# Shaping a minibinder against a Shouchella glyoxalase-family protein

Our target is a glyoxalase/fosfomycin resistance/dioxygenase domain-containing protein from Shouchella, or possibly one domain of it.

Here is its sequence: MTMQIIPVFKVTNLAKSKEFYTKRLGFAANDIAADCVAIQKKDAIFHLMERPGSQNAHCRLFVEDIGEFFTERETSLEEWKTLGKLWLSANGQLILAIKDTDGNTIELIEGNQQQLD

And here is our starting design, an 87-residue minibinder: SALRVAREILEELEEQGPDLSEEEVQEKLERAKSAADGIPHPEAVARFKRRWEEARVGPDSRAGRYIGLVAAGLYFLRELRRIEAAQ

Folding the sequences together gives this model.
């Protein structure tokens, strides 16, 4: 065991963002400070930190199956369309880019990083 | 040709993706499957049909099912394009 990297996503409303990541994306959440929540899905850990301003943080998360990433039924297809864009990379990897309400992006990529074009 | 017909249907799916209902996606996949019976690439057609079936019955969520259905079409489209490029 060596080092661990935890991306920090800044959000303007921690309670709303916690609900977004837990309810819509199936992350588990653990409050670690008044202005900070740890969210986790399997071995992927992020921190949501309450801060003013707009954000554009961007992370890639490699998964076996994007379809199985979502553990909660979404409430409407319209909401799904605002969550992200779905496409294939040049190397044929399925990608779903999910944007939170603060402009932070998680790209879900099927496969591993060696295949990414 | 059968390949061109299937490709054109799936290009509509690729272009219209987020705007389509699940029912509309399934309709396009069905039309593509019907055209695929005329394509002389049985393994590619079989992979398409397998992915489609897996998407219909596998995921427990509406988002997962929708993603799988669109992906099945996108993977087949990529295969059809690769077949055309190899000719």
């Amino acid at each position: 065991m060596t080092m661990q990297i935890i991306p920090v996503f800044k959000v303007t409303n921690l309670a709303k963002s916690k609900e977004f990541y837990t309810k819509r994306l199936g992350f588990a959440a653990n409050d670690i400070a008044a202005d900070c929540v740890a969210i986790q899905k399997k071995d992927a850990i992020f921190h949501l930190m309450e801060r003013p301003g707009s954000q554009n943080a961007h992370c890639r998360l490699f998964v076996e199956d994007i379809g199985e990433f979502f553990t909660e039924r979404e409430t409407s297809l319209e909401e799904w369309k605002t969550l992200g864009k779905l496409w294939l990379s040049a190397n044929g990897q399925l990608i779903l880019a999910i944007k939170d309400t603060d402009g932070n992006t998680i790209e879900l990529i099927e496969g591993n990083q060696q295949q990414l074009d | 040709s059968a390949l061109r017909v299937a490709r054109e249907i799936l290009e509509e799916l690729e272009e219209q993706g987020p705007d389509l209902s699940e029912e509309e996606v399934q309709e396009k996949l069905e039309r593509a499957k019907s055209a695929a019976d005329g394509i002389p690439h049985p393994e590619a057609v079989a992979r398409f049909k397998r992915r489609w079936e897996e998407a219909r019955v596998g995921p427990d969520s509406r988002a997962g099912r929708y993603i799988g259905l669109v992906a099945a079409g996108l993977y087949f489209l990529r295969e059809l394009r690769r077949i055309e490029a190899a000719q």

The site combines the target's helical residues I66, F70, L77, W80 and K81 with strand residues such as L86, W87, L88 and L94. The binder lays its fourth helix across them, while a loop reaches target K81.

All the structures and binding outcomes here are computed, and none has been measured. Each candidate mutates the best design so far, which I call the template. Mutations always refer to the binder.

## The loop and the fourth helix

We begin with D19→E and A71→L. Binder D19 grazes target K81, and A71 rests on target L94. The pair is likely, relative to the template, neutral for predicted binding, so we keep the starting design. E19 has no lasting contact, while L71 reaches target I66, L86 and L94. But the pose shifts, and binder I67 and L74 lose some packing, which may cancel the gain.

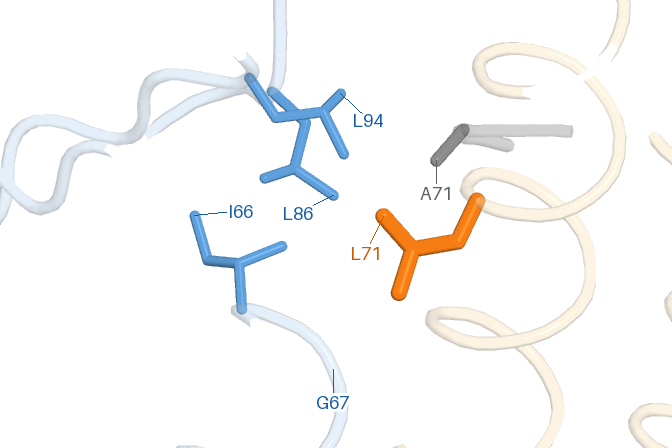
A71→L beside target I66, G67, L86 and L94, with the old side chain gray, the new one orange and target residues blue. These views use one predicted model apiece and draw its polar contacts as dashes; the text counts only contacts that most of the models share.

Next come P18→Q and Y75→R. The loop proline meets target K81 through packing and a backbone hydrogen bond, and the tyrosine lies against target L88. Applied to the template, these mutations favor predicted binding, and both are carried forward. Q18 adds hydrogen bonds to the backbone of target G84 and L86. R75 keeps the L88 contact, bonds to the backbone of target G92 and forms a salt bridge with target E110. Binder R78 also pairs with target D117. Either mutation could help by giving exposed polar groups a partner.

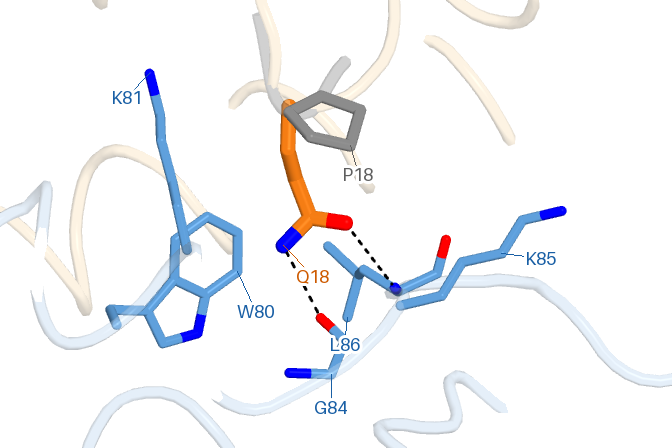
P18→Q with target W80, K81, G84, K85 and L86.

Now take D19→N and L20→A. Both sit by target K81, which D19 brushes and L20 holds through a backbone hydrogen bond. This combination is computed to be unfavorable for binding, and we set it aside. Both contacts survive, although the distant bridge from binder R78 to target D117 disappears. The local contacts don't explain the decline.

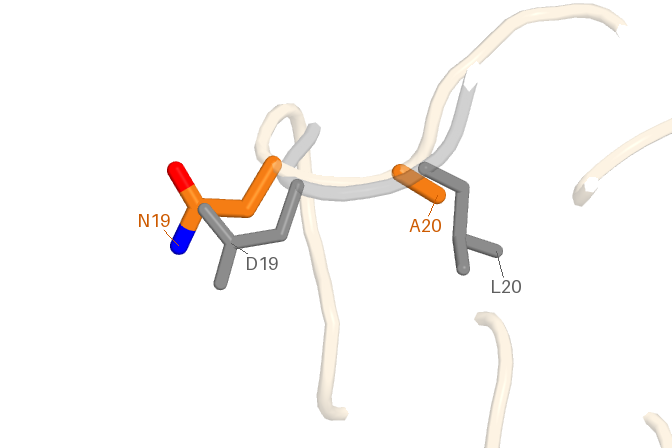
L20→A and D19→N, with no target residue near enough to draw.

What about A71→G with R82→F? The alanine touches target L94, and the arginine pairs with target D117. Given these mutations, we would expect essentially unaltered binding, so the template stays. G71 hardly reaches L94, and F82 finds no stable partner. Binder R78 loses its bridge to D117 too, suggesting that these peripheral charge pairs contribute little.

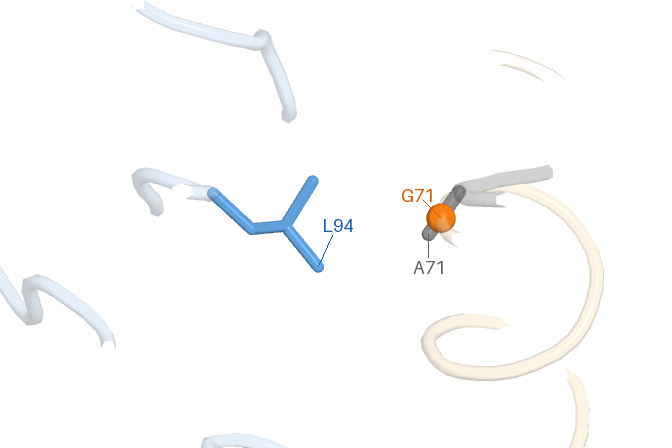
A71→G next to target L94.

## Facing the target's helices

Our next candidate carries G64→E and Y66→W. The glycine skims target G67, and the tyrosine lies on target L77, W80 and K81. Relative to the template, the pair is likely detrimental to modelled binding, and we drop it. W66 keeps the same partners, but E64 sits near target D65, and binder I67 loses target I66. Repulsion between the acids is plausible, though the bulkier ring may also matter.

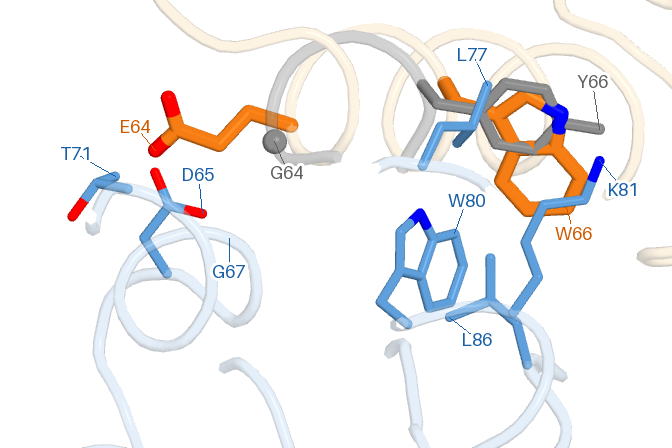
Y66→W and G64→E among target D65, G67, L77, W80 and K81.

Consider E14→N and I67→F. E14, on the first helix, has no steady partner, while I67 contacts target I66, G67, F70, W80 and L86. In the prediction, this pair favors binding, and it becomes the template. N14 hydrogen-bonds to the backbone of target L88. F67 settles among target F70, L77, W80 and L86, where a larger, flat ring plausibly suits its aromatic neighbors. Binder R62 also gains a salt bridge with target E78. This candidate alone can't divide the credit.

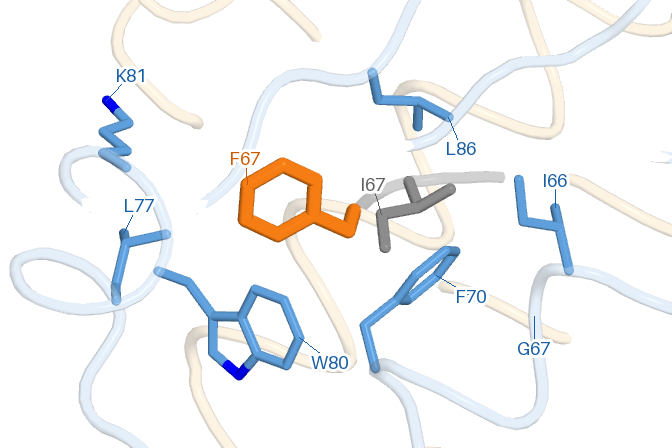
I67→F amid target I66, F70, L77, W80 and L86.

Then we have L77→I and R78→K. Both binder residues lean on target L88, and R78 also meets target G92. The exchange is predicted to be neutral for binding, and isn't kept. The replacements touch the same residues, probably because each preserves the original chemistry, hydrophobic in one case and positively charged in the other.

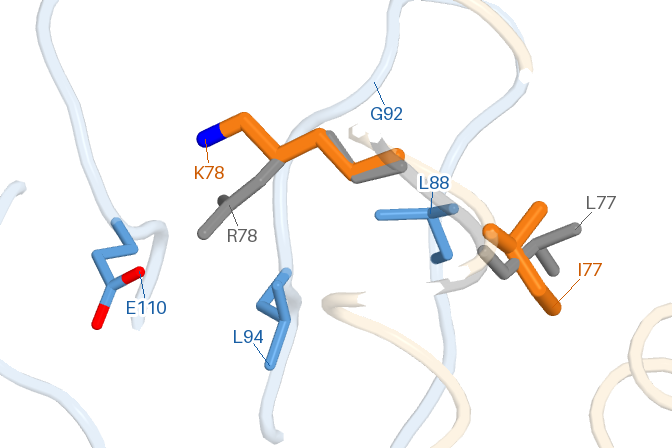
R78→K and L77→I near target L88, G92, L94 and E110.

Now we try F67→H and L77→M. The phenylalanine sits among target F70, L77, W80 and L86, and the binder's own L77 touches target L88. We would expect diminished binding here, so the template stands. M77 retains its contact, but H67 loses target L77 and W80, and binder R62 loses its salt bridge. A smaller, more polar ring seems a poorer match for this hydrophobic patch.

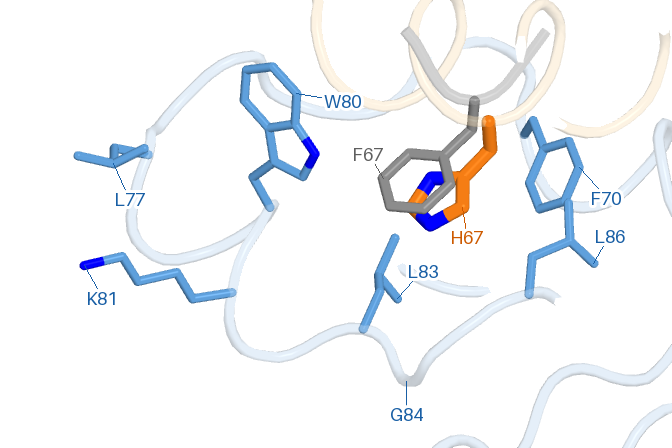
F67→H with target F70, L77, W80, L83 and L86.

## Across the strands and their flanks

Take L74→A with R78→V. The leucine spans target L86, W87, L88 and L94, and the arginine rests on target L88 and G92. These mutations are predicted to be strongly detrimental to binding, and are discarded. The complex can't be modelled reliably, so we have no new contacts to read. My inference is that shortening L74 removes central packing, though valine, which suits helices poorly, could contribute.

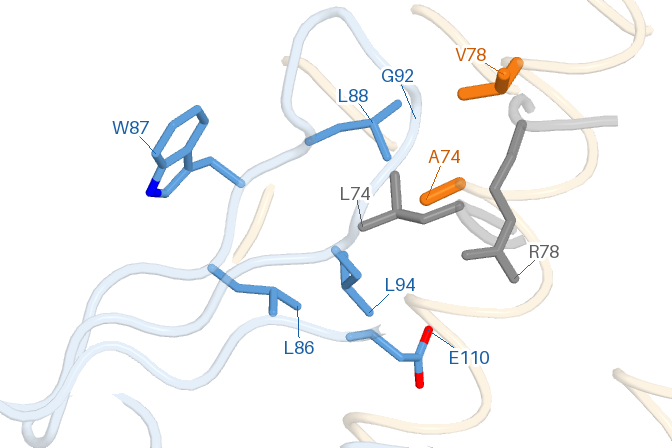
L74→A and R78→V with target L86, W87, L88, G92 and L94.

Here A71→L returns, accompanied by G64→A. In this template, A71 only grazes target L86 and L94, and G64 grazes target F70. Applying the pair favors computed binding, and we carry both forward. A64 still makes little contact, whereas L71 fits against target I66, L86 and L94, this time without costing its neighbors any packing. Leucine probably fills a hydrophobic gap, and alanine may steady the helix. Both the template and the companion mutation differ from our earlier attempt, so the cause isn't isolated.

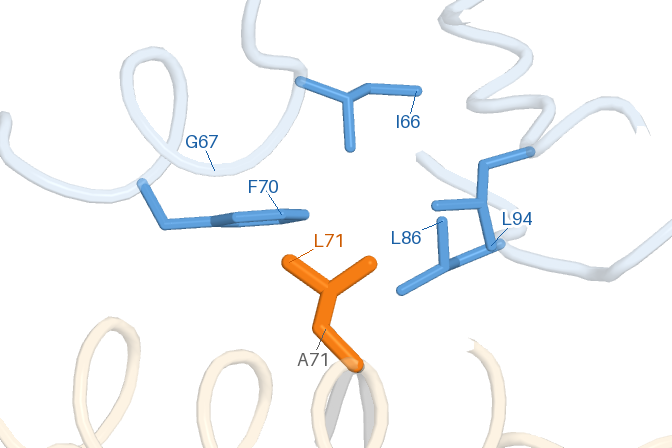
A71→L beside target I66, G67, F70, L86 and L94.

Next are V5→E and A32→V, on the first and second helices, where neither residue consistently touches the target. They are neutral for predicted binding, and we leave them behind. The replacements make no lasting contact either, which presumably explains the result.

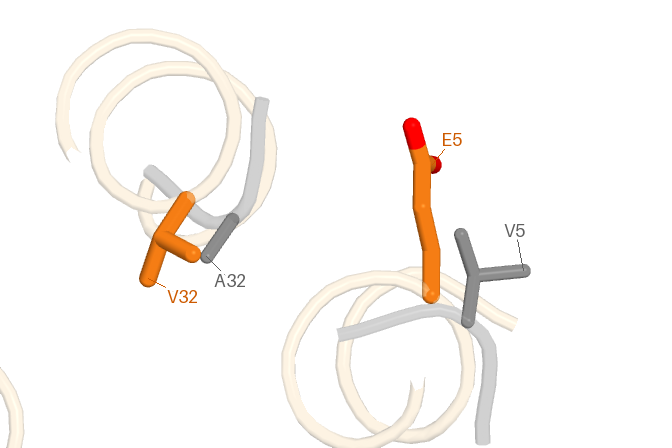
V5→E and A32→V, with no target residue within drawing distance.

Now consider A63→L and L74→E. The alanine meets target L77, and the leucine covers target L86, W87, L88 and L94. Given this pair, expected binding is greatly diminished, and the template stays. Again, no trustworthy arrangement emerges. Burying a charge among hydrophobic residues is usually costly, although L63 might also crowd the interface. Both candidates that replace L74 fare very badly, which points toward that leucine without proving its role.

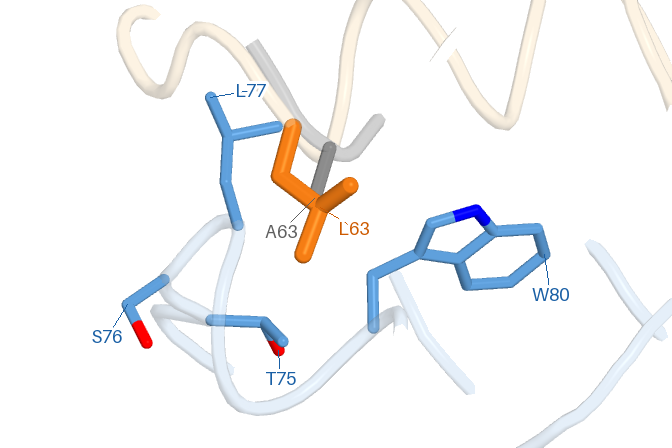
A63→L near target T75, S76, L77 and W80.

## The aromatic patch and the surrounding rim

We turn to F67→Y and R81→K. F67 contacts target F70, L77, W80 and L86, while R81 touches target L88 and bonds to the backbone of target S89. The pair is likely neutral for modelled binding, and isn't adopted. Y67 keeps the ring's partners, so there appears to be room for a hydroxyl. The new lysine loses the hydrogen bond, apparently at little cost.

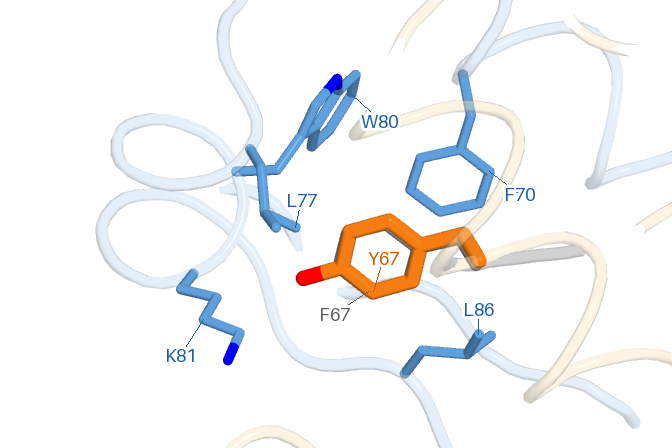
F67→Y among target F70, L77, W80, K81 and L86.

What happens with N14→G and R81→I? Both original residues touch target L88, and they hydrogen-bond to the target backbone at L88 and S89, respectively. Applied to the template, the pair is computed to be binding-neutral, so nothing is carried forward. G14 loses contact, and I81 merely brushes L88. Those hydrogen bonds look dispensable, perhaps because water can replace them.

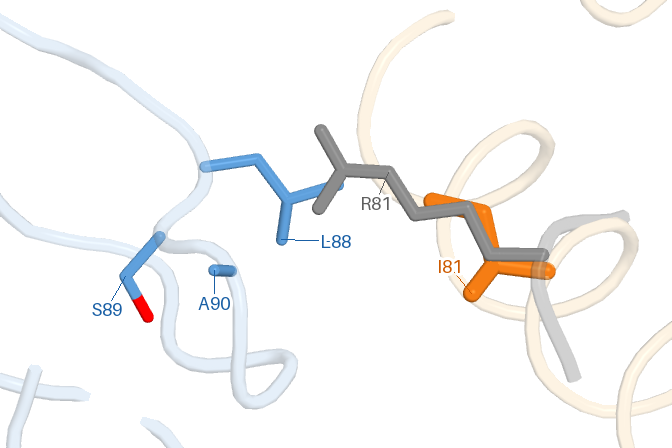
R81→I beside target L88, S89 and A90.

Another candidate combines L71→K and R81→M. The leucine nestles against target I66, L86 and L94, and the arginine meets target L88 and S89. The combination is unfavorable for predicted binding, and we pass on it. K71 gains salt bridges with target D65 and E110 but loses target L86, while M81 makes only glancing contact. Since other replacements of R81 are tolerated, I suspect the lysine, whose charge pairs may not repay the cost of shedding water and losing packing.

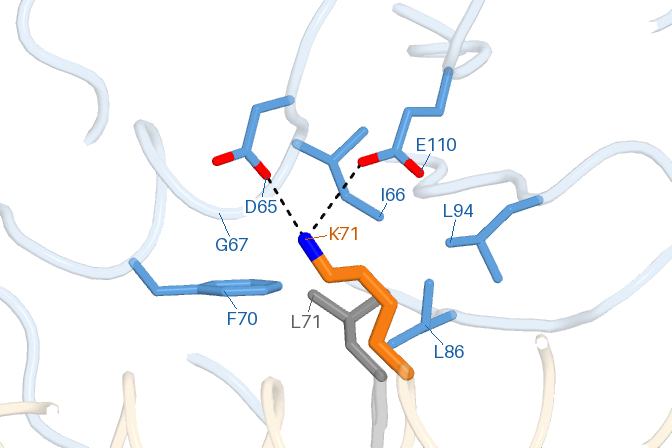
L71→K with target D65, I66, L86, L94 and E110.

Now we have Q18→P and F67→A. The glutamine bonds to the backbone of target K81, G84 and L86, and the ring lies among target F70, L77, W80 and L86. With these mutations, we would expect weaker binding, so the template holds. P18 loses those hydrogen bonds and scarcely reaches target K85, while A67 retains only target F70 and W80. Either loss could account for the decline.

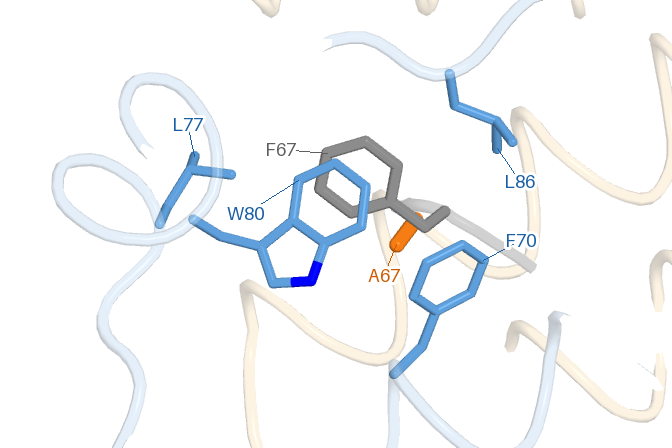
F67→A facing target F70, L77, W80 and L86.

Suppose Q18→P comes with F67→I instead, restoring the starting residues where the template bonds to the target backbone and fills the aromatic patch. This too is predicted to be detrimental to binding, and is set aside. P18 rests on target K85 but cannot donate a hydrogen bond, and I67 reaches only target F70 and W80. A larger aliphatic side chain apparently isn't enough to rescue the pair.

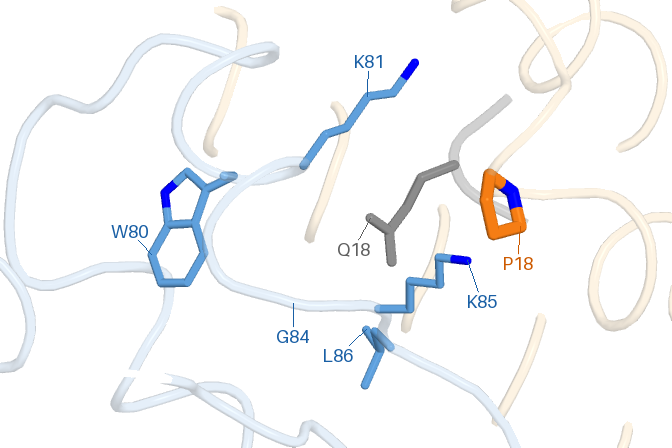
Q18→P alongside target W80, K81, G84, K85 and L86.

## The interface as a whole

The best design carries E14→N, P18→Q, G64→A, I67→F, A71→L and Y75→R. It is predicted to bind far better than the start, and its interface is modelled with confidence.

Here is its sequence: SALRVAREILEELNEQGQDLSEEEVQEKLERAKSAADGIPHPEAVARFKRRWEEARVGPDSRAARYFGLVLAGLRFLRELRRIEAAQ

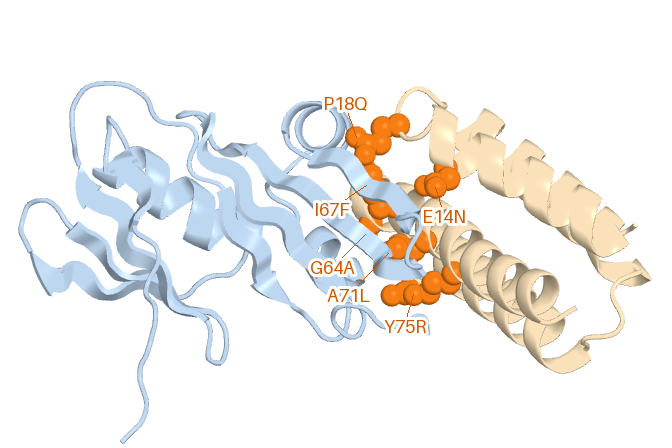
The final complex, with the target pale blue, the binder pale orange and side chains that differ from the start as orange spheres.

So what does this target want? The predictions favor a hydrophobic stripe along the binder's fourth helix. That means leucine at 74 over the target's strands, leucine at 71 against target I66, L86 and L94, and phenylalanine or tyrosine at 67 beside target F70 and W80.

Around that stripe, they favor glutamine at binder position 18 to hydrogen-bond with the target backbone, and arginine at 75 to pair with target D65 and E110. Binder positions 14, 81 and 82 appear forgiving. Because the mutations come in pairs, each of these assignments remains an inference.

The predictions argue against shrinking or charging binder position 74, placing lysine at 71, using histidine or a nonaromatic residue at 67, returning proline to 18, or putting an acid at 64 near target D65. Above all, they favor keeping the hydrophobic center intact, even when giving some of it up would buy a salt bridge.